# A helical minibinder against ribosome-recycling factor

The target was ribosome-recycling factor from the Parcubacteria group, a protein that helps release ribosomes from messenger RNA after translation.

Target sequence: MLTIENFLPEFKKIQEHLKEELSHLRTGRANSAILDSVLVESYGTKMNLKGVASIAVPDPKTITIEPWDKTMLKEIEKAILVSNIGLNPVNDGKMVRLVMPPMTEEFRKELLKVVNQKLEASRISLRQLRDKIRDEISEQEKSKLLSEDQRFALQEKLEKTMKEQNDFLKQLADEKEKEVMTI

Starting binder sequence: MSKKEEKKLIKQLKFVLKLFEKAMKFFKERGEANDNTYEGIEMLYNVLKKLVKKLKKSKDKEYKKLKKRFKKLEKKYKKIKKKYLKRKKQ

Predicted starting complex, target first:
């Protein structure tokens, strides 16, 4: 039976994708999520940085990366540089340290622009999902698997769901904008 | 699976086992509180399980030794995981 609830996993994927993309934005505040994309390769094995080192945020501007094995220090430093995250690692022989650059007004404006761009990309994905569901409702009515009353109820539920999903996506972006404004 | 591929996987297993052991030692020595360290240990465990699965039919003497070591370390990991998850529920 066709229900809007059958598509909740797809709506959730859109939400989680936006959350993930916003979590990777450099806001000037130190956050271990900035390093999620960093891969260290050794012995033909690519591993996330967390697999070779302890990552900590001892203060709002500093990320420390302490390897399980100090022989990995140069490989970790190299991996950070190759990842093009825009931060210069400082290797002191024991750990690698990343210091967040100060937030300029120009950088802040660019971050807010990126936040809005990611929100709009997610809204496009959301509209594509709505169109998919709308087509399924129409197809099932044409095949007489849905009555007219059932079609109407599903269409109303879909529009309500779309509003709730758009509001949720907007809330995610607003929370990130607030974070950027307070740095 | 070719013998060249098998030997490559055994080298990877040996390397990841070393990291896994050191990561767990590090975690225990630092108070077992750093969430990123625990996540790293979990990632290493999952890589080890995949490597052992790929080598399950191997009769290589080095692999058998490494598998035995993995089983010992797996017991330590499961104790760490249980303690960590219990703490997170509080």
């Amino acid at each position: 039976m066709l229900t809007i609830e059958n598509f909740l996993p797809e709506f959730k994927k859109i939400q989680e994708h936006l959350k993930e993309e916003l979590s990777h934005l450099r806001t000037g505040r130190a956050n271990s999520a900035i390093l999620d994309s960093v891969l260290v390769e050794s012995y033909g094995t690519k591993m996330n940085l967390k697999g070779v080192a302890s990552i900590a945020v001892p203060d709002p501007k500093t990320i420390t990366i302490e390897p399980w094995d100090k022989t990995m220090l140069k490989e970790i430093e190299k991996a950070i540089l190759v990842s093009n995250i825009g931060l210069n690692p400082v290797n002191d022989g024991k750990m690698v340290r990343l210091v967040m650059p100060p937030m300029t007004e120009e950088f802040r404006k660019e971050l807010l622009k990126v936040v809005n761009q990611k929100l709009e990309a997610s809204r496009i994905s959301l509209r594509q999902l709505r169109d998919k569901i709308r087509d399924e409702i129409s197809e099932q009515e044409k095949s007489k698997l849905l009555s007219e009353d059932q079609r109407f109820a599903l269409q109303e539920k879909l529009e309500k769901t779309m509003k709730e999903q758009n509001d949720f996506l907007k809330q995610l972006a607003d929370e990130k904008e607030k974070e950027v404004m307070t740095i | 699976m070719s013998k060249k591929e098998e030997k490559k996987l055994i080298k990877q297993l040996k390397f990841v086992l070393k990291l896994f052991e050191k990561a767990m030692k590090f975690f225990k020595e630092r108070g077992e509180a750093n969430d990123n360290t625990y996540e790293g240990i979990e990632m290493l465990y999952n890589v080890l399980k995949k490597l052992v699965k790929k080598l399950k039919k191997s009769k290589d003497k080095e692999y058998k030794k490494l598998k035995k070591r993995f089983k010992k370390l797996e017991k330590k990991y499961k104790k760490i995981k249980k303690k960590y998850l219990k703490r997170k529920k509080q």

The site ran across short strands, loops and helical turns of the target, from Ser42 to Met72. It offered nonpolar surface at Tyr43, Met47 and Trp68, and charges at Lys50, Glu66 and Asp69. The 90-residue binder met it with its first two helices.

Nothing was tested at the bench, so all structures and changes in binding here are a model's predictions. Each variant was compared with the parent, the best design up to that point.

## The face around target Trp68

The first variant put isoleucine in place of the binder's Leu19, in helix 1, and lysine in place of Glu39, in helix 2. The model judged it much less likely to bind. Leu19 had rested against target Met47 and Trp68, whereas isoleucine touched Trp68 and Asp69. Glu39 had formed a salt bridge with target Lys50, which a positive lysine could not do. Either loss could have been responsible.

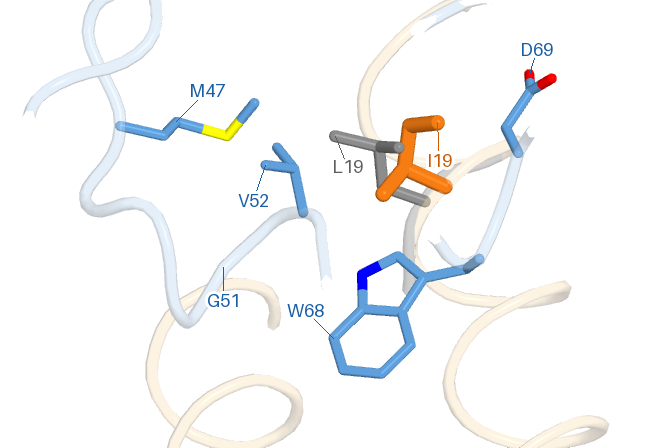
Isoleucine in place of Leu19 near target Met47, Trp68 and Asp69, with the old side chain gray, the new one orange and target residues blue. Dashes in these pictures mark polar contacts in a single prediction; the text follows the consensus of the predictions, so the two can differ.

With leucine in place of Phe15, isoleucine in place of Leu19 and arginine in place of Lys22, predicted binding became far less likely. The model could not place this binder reliably, so its contacts were unknown. In the parent, Phe15 had lain against target Ser42, Tyr43 and Met72, and Lys22 had paired with Asp69. Reshaping three neighboring turns of helix 1 may have spoiled the fit.

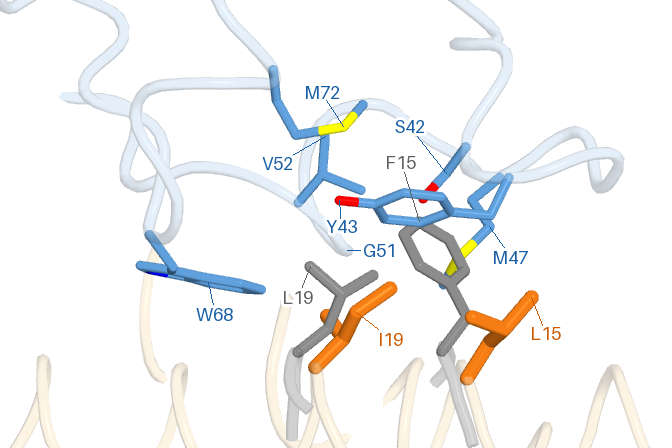
Leucine in place of Phe15 and isoleucine in place of Leu19, with target Tyr43, Met47, Trp68 and Met72.

Serine in place of Asn36 and valine in place of Thr37, both in helix 2, made the binder more likely to bind, by the model. Asn36 had hydrogen-bonded to the backbone of target Ile55, which serine only grazed. Valine gave up threonine's hydrogen bond to Ser54 but stayed against Trp68. A fully nonpolar side chain may have suited that ring better, although the two substitutions were not separated. This variant became the parent.

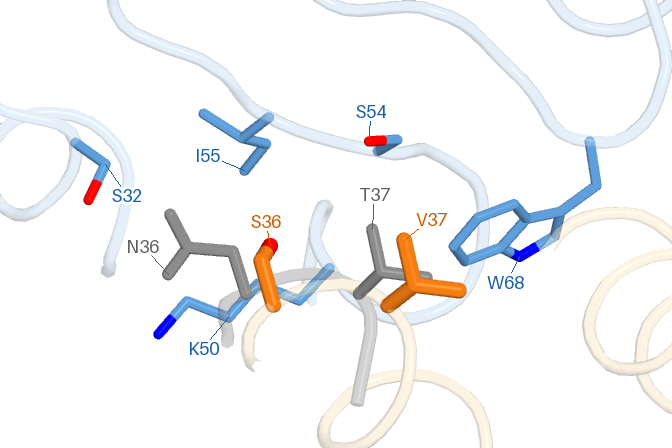
Serine in place of Asn36 and valine in place of Thr37, with target Ser54, Ile55 and Trp68.

Glutamine in place of Lys28, leucine in place of Lys64 and tyrosine in place of Arg87 left the predicted chance of binding about the same. None of these binder positions, one in helix 1 and two in helix 3, held a lasting target contact before or after. The parent was kept.

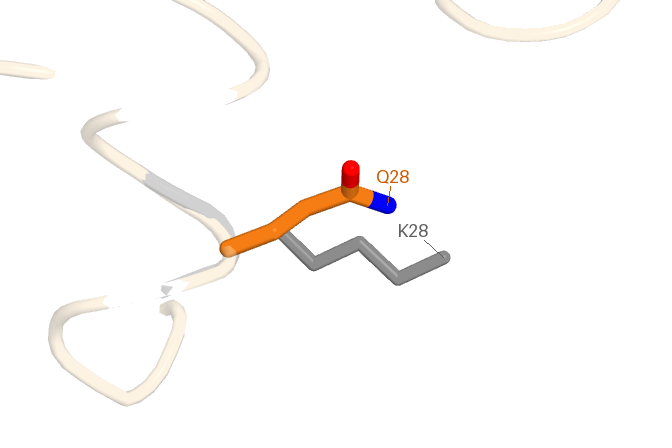
Glutamine in place of Lys28, with no target residue close enough to draw.

## The binder's contacts with target Asp69, Glu66 and Gly51

The next variant carried glutamate in place of Lys22 and isoleucine in place of Leu44, and was much less likely to bind in the model. Glutamate still touched target Trp68, but the salt bridge was gone and a negative charge now sat near Asp69. Isoleucine, in helix 2, kept leucine's contact with target Gly51, while the binder's Phe15 lost a contact with target Met47. Charge reversal was the more obvious suspect, though it was not isolated.

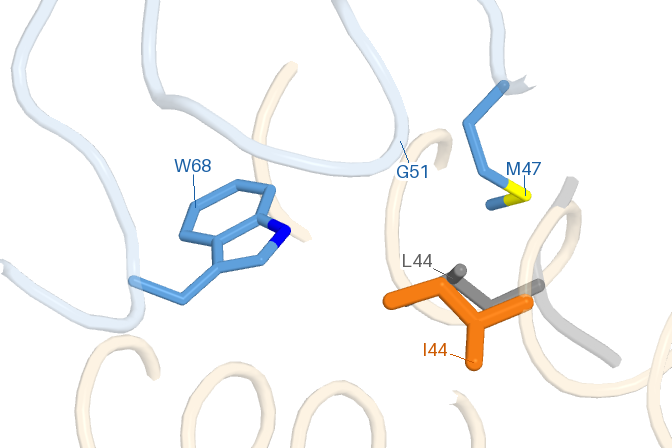
Isoleucine in place of Leu44, with target Met47, Gly51 and Trp68.

Alanine in place of Leu19, isoleucine in place of Phe26 and lysine in place of Arg30 sharply lowered the modelled likelihood of binding. No dependable binding arrangement emerged. In the parent, Leu19 and Phe26 had both leaned on target Trp68, and Arg30 had formed a salt bridge with Glu66. Smaller side chains along this face of helix 1 probably left too little to grip the target.

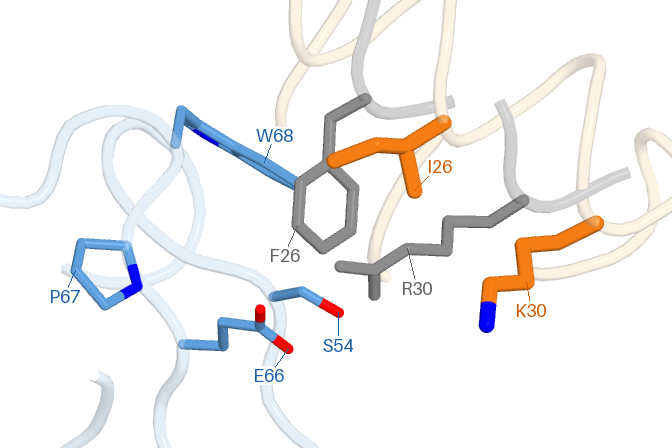
Isoleucine in place of Phe26 and lysine in place of Arg30, with target Ser54, Glu66 and Trp68.

A binder with arginine in place of Lys22 and leucine in place of Phe26 was predicted to be far less likely to bind. Arginine kept the salt bridge to target Asp69 and added a hydrogen bond to the Trp68 backbone. Leucine touched only Trp68, where phenylalanine had also covered Ser54 and Glu66. Elsewhere, binder Met43 reached target Lys50 and Phe15 left target Met47. The missing ring seemed the likelier cause, but arginine could not be cleared.

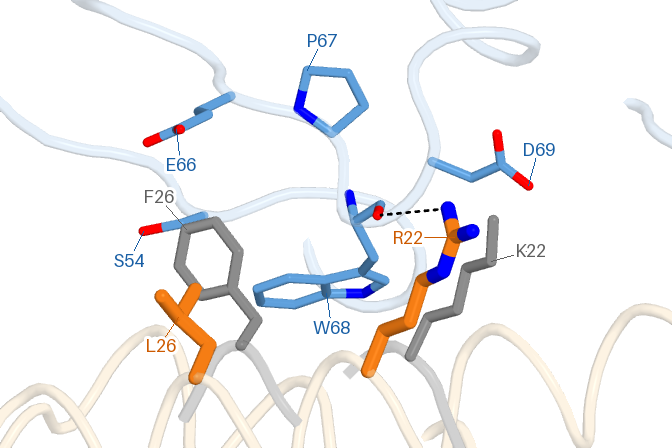
Arginine in place of Lys22 and leucine in place of Phe26, with target Ser54, Glu66, Trp68 and Asp69.

Glutamate in place of Leu19, together with serine in place of Phe26, made binding much less likely by the model's estimate. The complex was too uncertain to read for contacts. Both of these nonpolar partners of target Trp68 had become polar, and burying a carboxylate beside target Met47 and Trp68 would be expected to be costly.

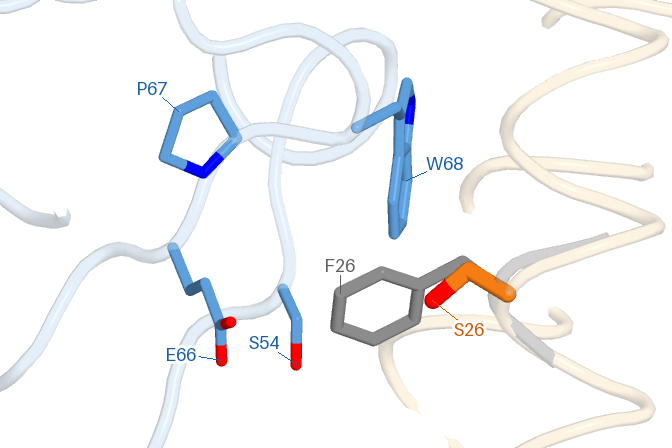
Serine in place of Phe26, with the variant laid onto the parent's pose beside target Ser54, Glu66 and Trp68.

For tyrosine in place of Arg30 and phenylalanine in place of Leu44, the predicted likelihood of binding fell steeply. The model settled on no trustworthy placement. Tyrosine lacked the charge with which Arg30 had paired with target Glu66, and phenylalanine may have been too bulky where Leu44 had lain against Gly51.

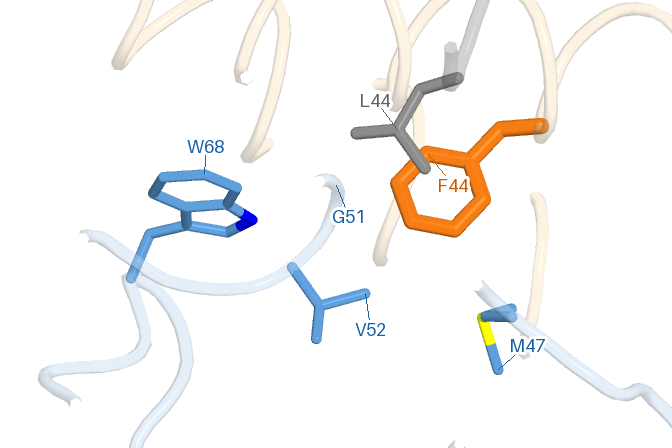
Phenylalanine in place of Leu44, with target Met47, Gly51, Val52 and Trp68.

## The patch around target Tyr43 and Met47

Threonine in place of Lys11, leucine in place of Met43 and methionine in place of Val47 gave a variant the model found more likely to bind. Neither Lys11 nor Val47 had held a steady contact. Now threonine met target Tyr43, and the longer methionine reached the target's own Met47. Leucine only brushed target Met47, Asn48 and Gly51, where binder Met43 had rested on Asn48.

Nearby, binder Phe15 gained contact with target Thr45, and Gln12 settled against Gly44 while losing its hydrogen bond to the Tyr43 backbone. Broader nonpolar coverage plausibly explained the gain, with no single substitution credited. All three were carried forward in the new parent.

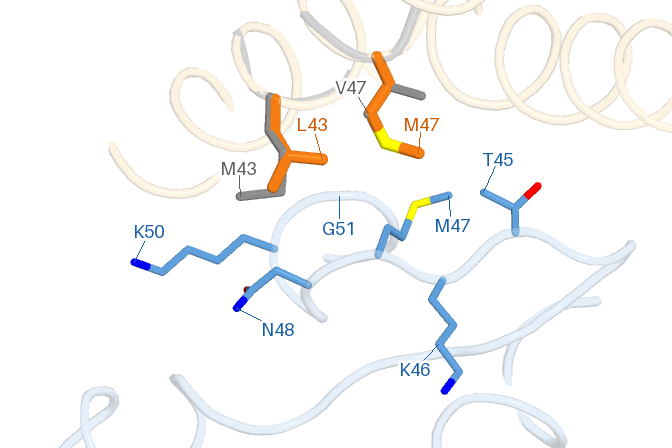
Leucine in place of Met43 and methionine in place of Val47, with target Thr45, Met47, Asn48 and Gly51.

## Helix 3 and the target's Ser54 to Asp69 stretch

Proline in place of Lys61 and lysine in place of Arg69 left the binder about as likely to bind, by the model. Both positions lay in helix 3, with no persistent target contact in either design. The parent stayed.

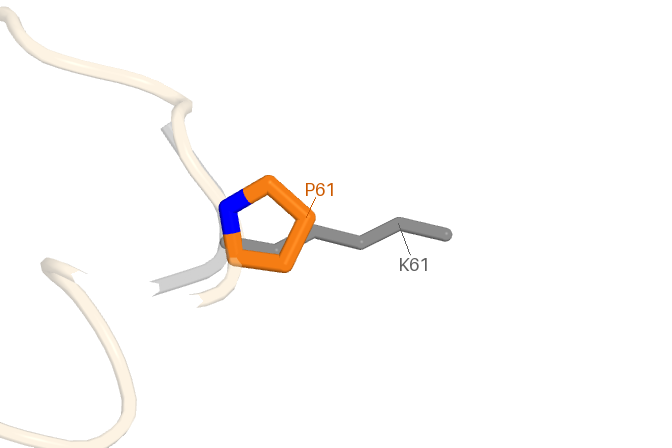
Proline in place of Lys61, with no target residue within drawing range.

With leucine in place of Phe26 and glycine in place of Val37, the model rated binding less likely. Leucine held target Glu66 and Trp68 but lost Ser54, and glycine made only glancing contact with Ser54 and Trp68, which valine had covered in this parent. Contact with target Thr45 also passed from binder Phe15 to Gln12. The two smaller residues probably left the surface beside Trp68 underfilled.

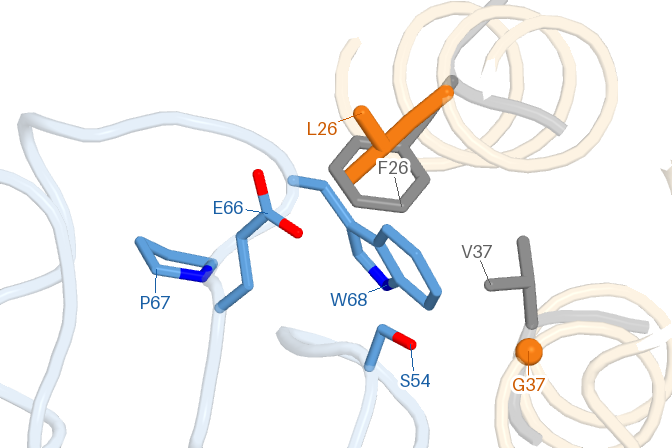
Leucine in place of Phe26 and glycine in place of Val37, with target Ser54, Glu66 and Trp68.

Methionine in place of Lys18 and proline in place of Glu32 made little difference to the predicted chance of binding. Methionine, in helix 1, traded a salt bridge with target Asp69 for simple contact. Loop position 32 stayed clear of the target, and binder Asn34 gained a hydrogen bond to Ser54. The Lys18 bridge appeared dispensable, perhaps because Lys22 also served Asp69. Neither substitution was kept.

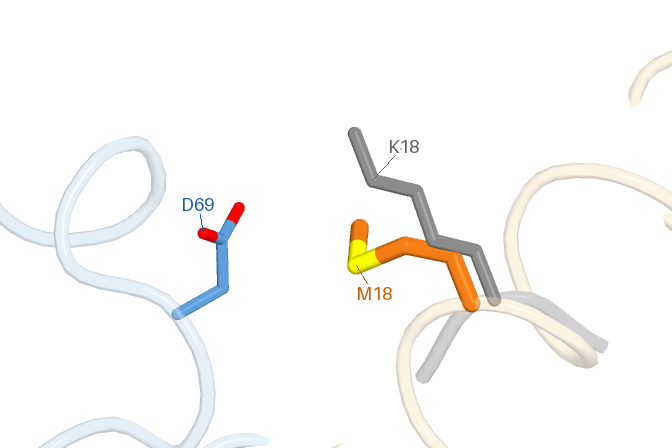
Methionine in place of Lys18, beside target Asp69.

When methionine in place of Lys18 came with lysine in place of Arg30, the variant was less likely to bind, according to the model. Methionine again lay against target Asp69, but lysine scarcely reached Glu66 and the salt bridge there was lost. Since Met18 had just been tolerated, this pointed to position 30, where arginine's longer reach and broad charged group may have mattered.

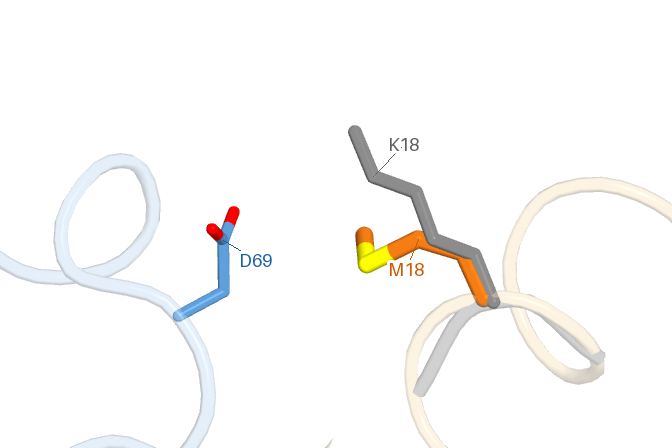
Methionine in place of Lys18, with target Asp69.

Modelled binding was about as likely with alanine in place of Leu48 and phenylalanine in place of Tyr63. These binder positions, in helices 2 and 3, had no regular contact with the target before or after. The parent was retained.

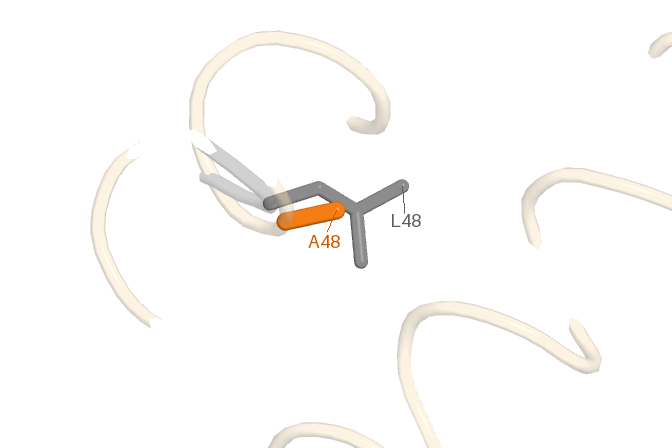
Alanine in place of Leu48, with no target residue near enough to show.

Another variant combined methionine in place of Lys18, proline in place of Glu32 and glutamate in place of Asn46, and was neither clearly more nor less likely to bind in the model. Methionine again touched target Asp69 without a salt bridge, and the other two positions stayed off the interface. Binder Val37 lost contact with target Ser54 at no evident cost. The parent remained.

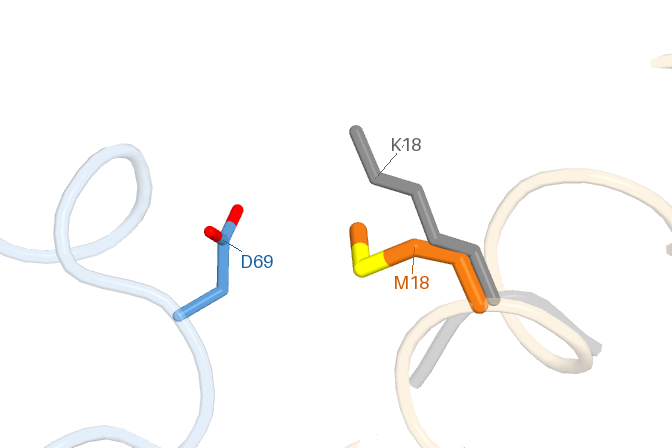
Methionine in place of Lys18, next to target Asp69.

## The target strand from Thr45 to Met47

Tyrosine in place of Phe27 and arginine in place of the binder's Met47 reduced the predicted likelihood of binding. Position 27 made no steady target contact either way. Arginine exchanged nonpolar contact with target Met47 for hydrogen bonds to Thr45 and the Lys46 backbone, while binder Gln12 shifted its packing from Gly44 to Thr45. The new hydrogen bonds apparently did not repay the lost nonpolar contact.

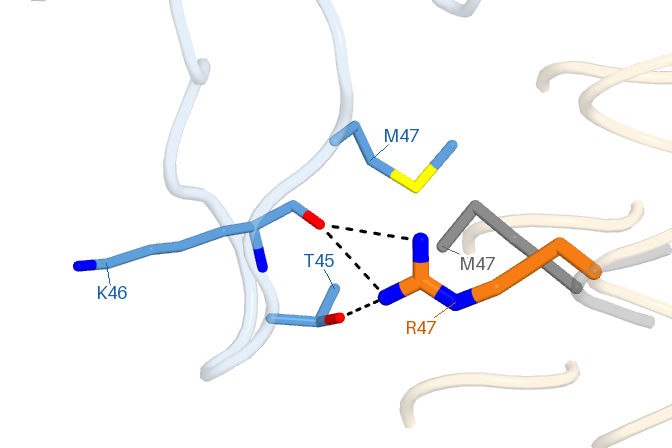
Arginine in place of the binder's Met47, with target Thr45, Lys46 and Met47.

A variant with leucine in place of Phe15 and isoleucine in place of Leu43 came out less likely to bind, by the model. Phenylalanine had spanned target Ser42, Tyr43, Thr45, Met47 and Met72, and leucine kept only Tyr43. Binder Thr11 and Gln12 also lost their hold on Tyr43 and Gly44. Isoleucine met target Lys50 instead of skimming Met47, Asn48 and Gly51. The large ring had probably anchored this end of helix 1, though its loss was not tested alone.

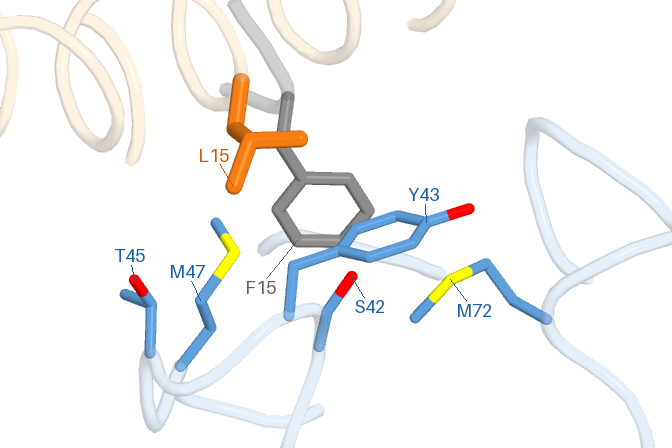
Leucine in place of Phe15, with target Ser42, Tyr43, Thr45, Met47 and Met72.

## The whole interface

The best design carried Thr11, Ser36, Val37, Leu43 and Met47. By the model it was far more likely to bind than the starting binder, and its interface was predicted with confidence. In this structure Ser36 did hydrogen-bond to the backbone of target Ile55.

Final binder sequence: MSKKEEKKLITQLKFVLKLFEKAMKFFKERGEANDSVYEGIELLYNMLKKLVKKLKKSKDKEYKKLKKRFKKLEKKYKKIKKKYLKRKKQ

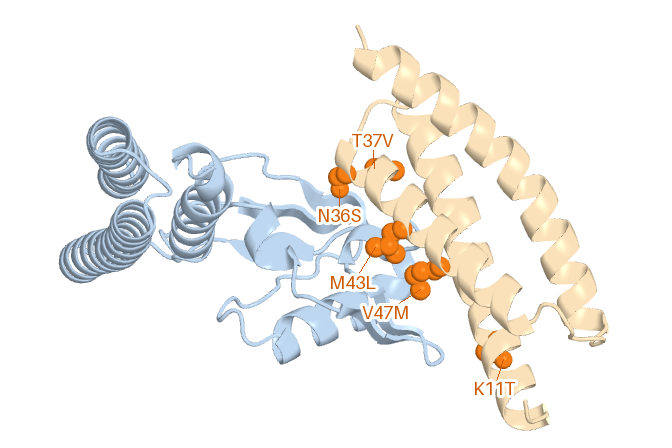
The final complex, with the target pale blue, the binder pale orange and side chains that differ from the start as orange spheres.

The predictions favored nonpolar cover over two target patches. Around Trp68, that meant the binder's aromatic Phe26, with Leu19, Ala23 and Val37. Around target Tyr43 and Met47, it meant the ring of Phe15 and a long nonpolar side chain at binder position 47, flanked by Thr11, Gln12 and Leu44. Complementary charges bordered these patches: binder Lys22 for Asp69, Arg30 for Glu66 and Glu39 for Lys50. Lys18 and the tested positions away from the interface were more forgiving.

Most substitutions came in groups, so individual assignments remained inferences. With that caution, the predictions argued against shrinking Phe15 or Phe26, replacing Leu19 or Leu44, stripping the side chain from position 37, putting charge at positions 19 or 47, shortening Arg30, or reversing the charges at positions 22 and 39.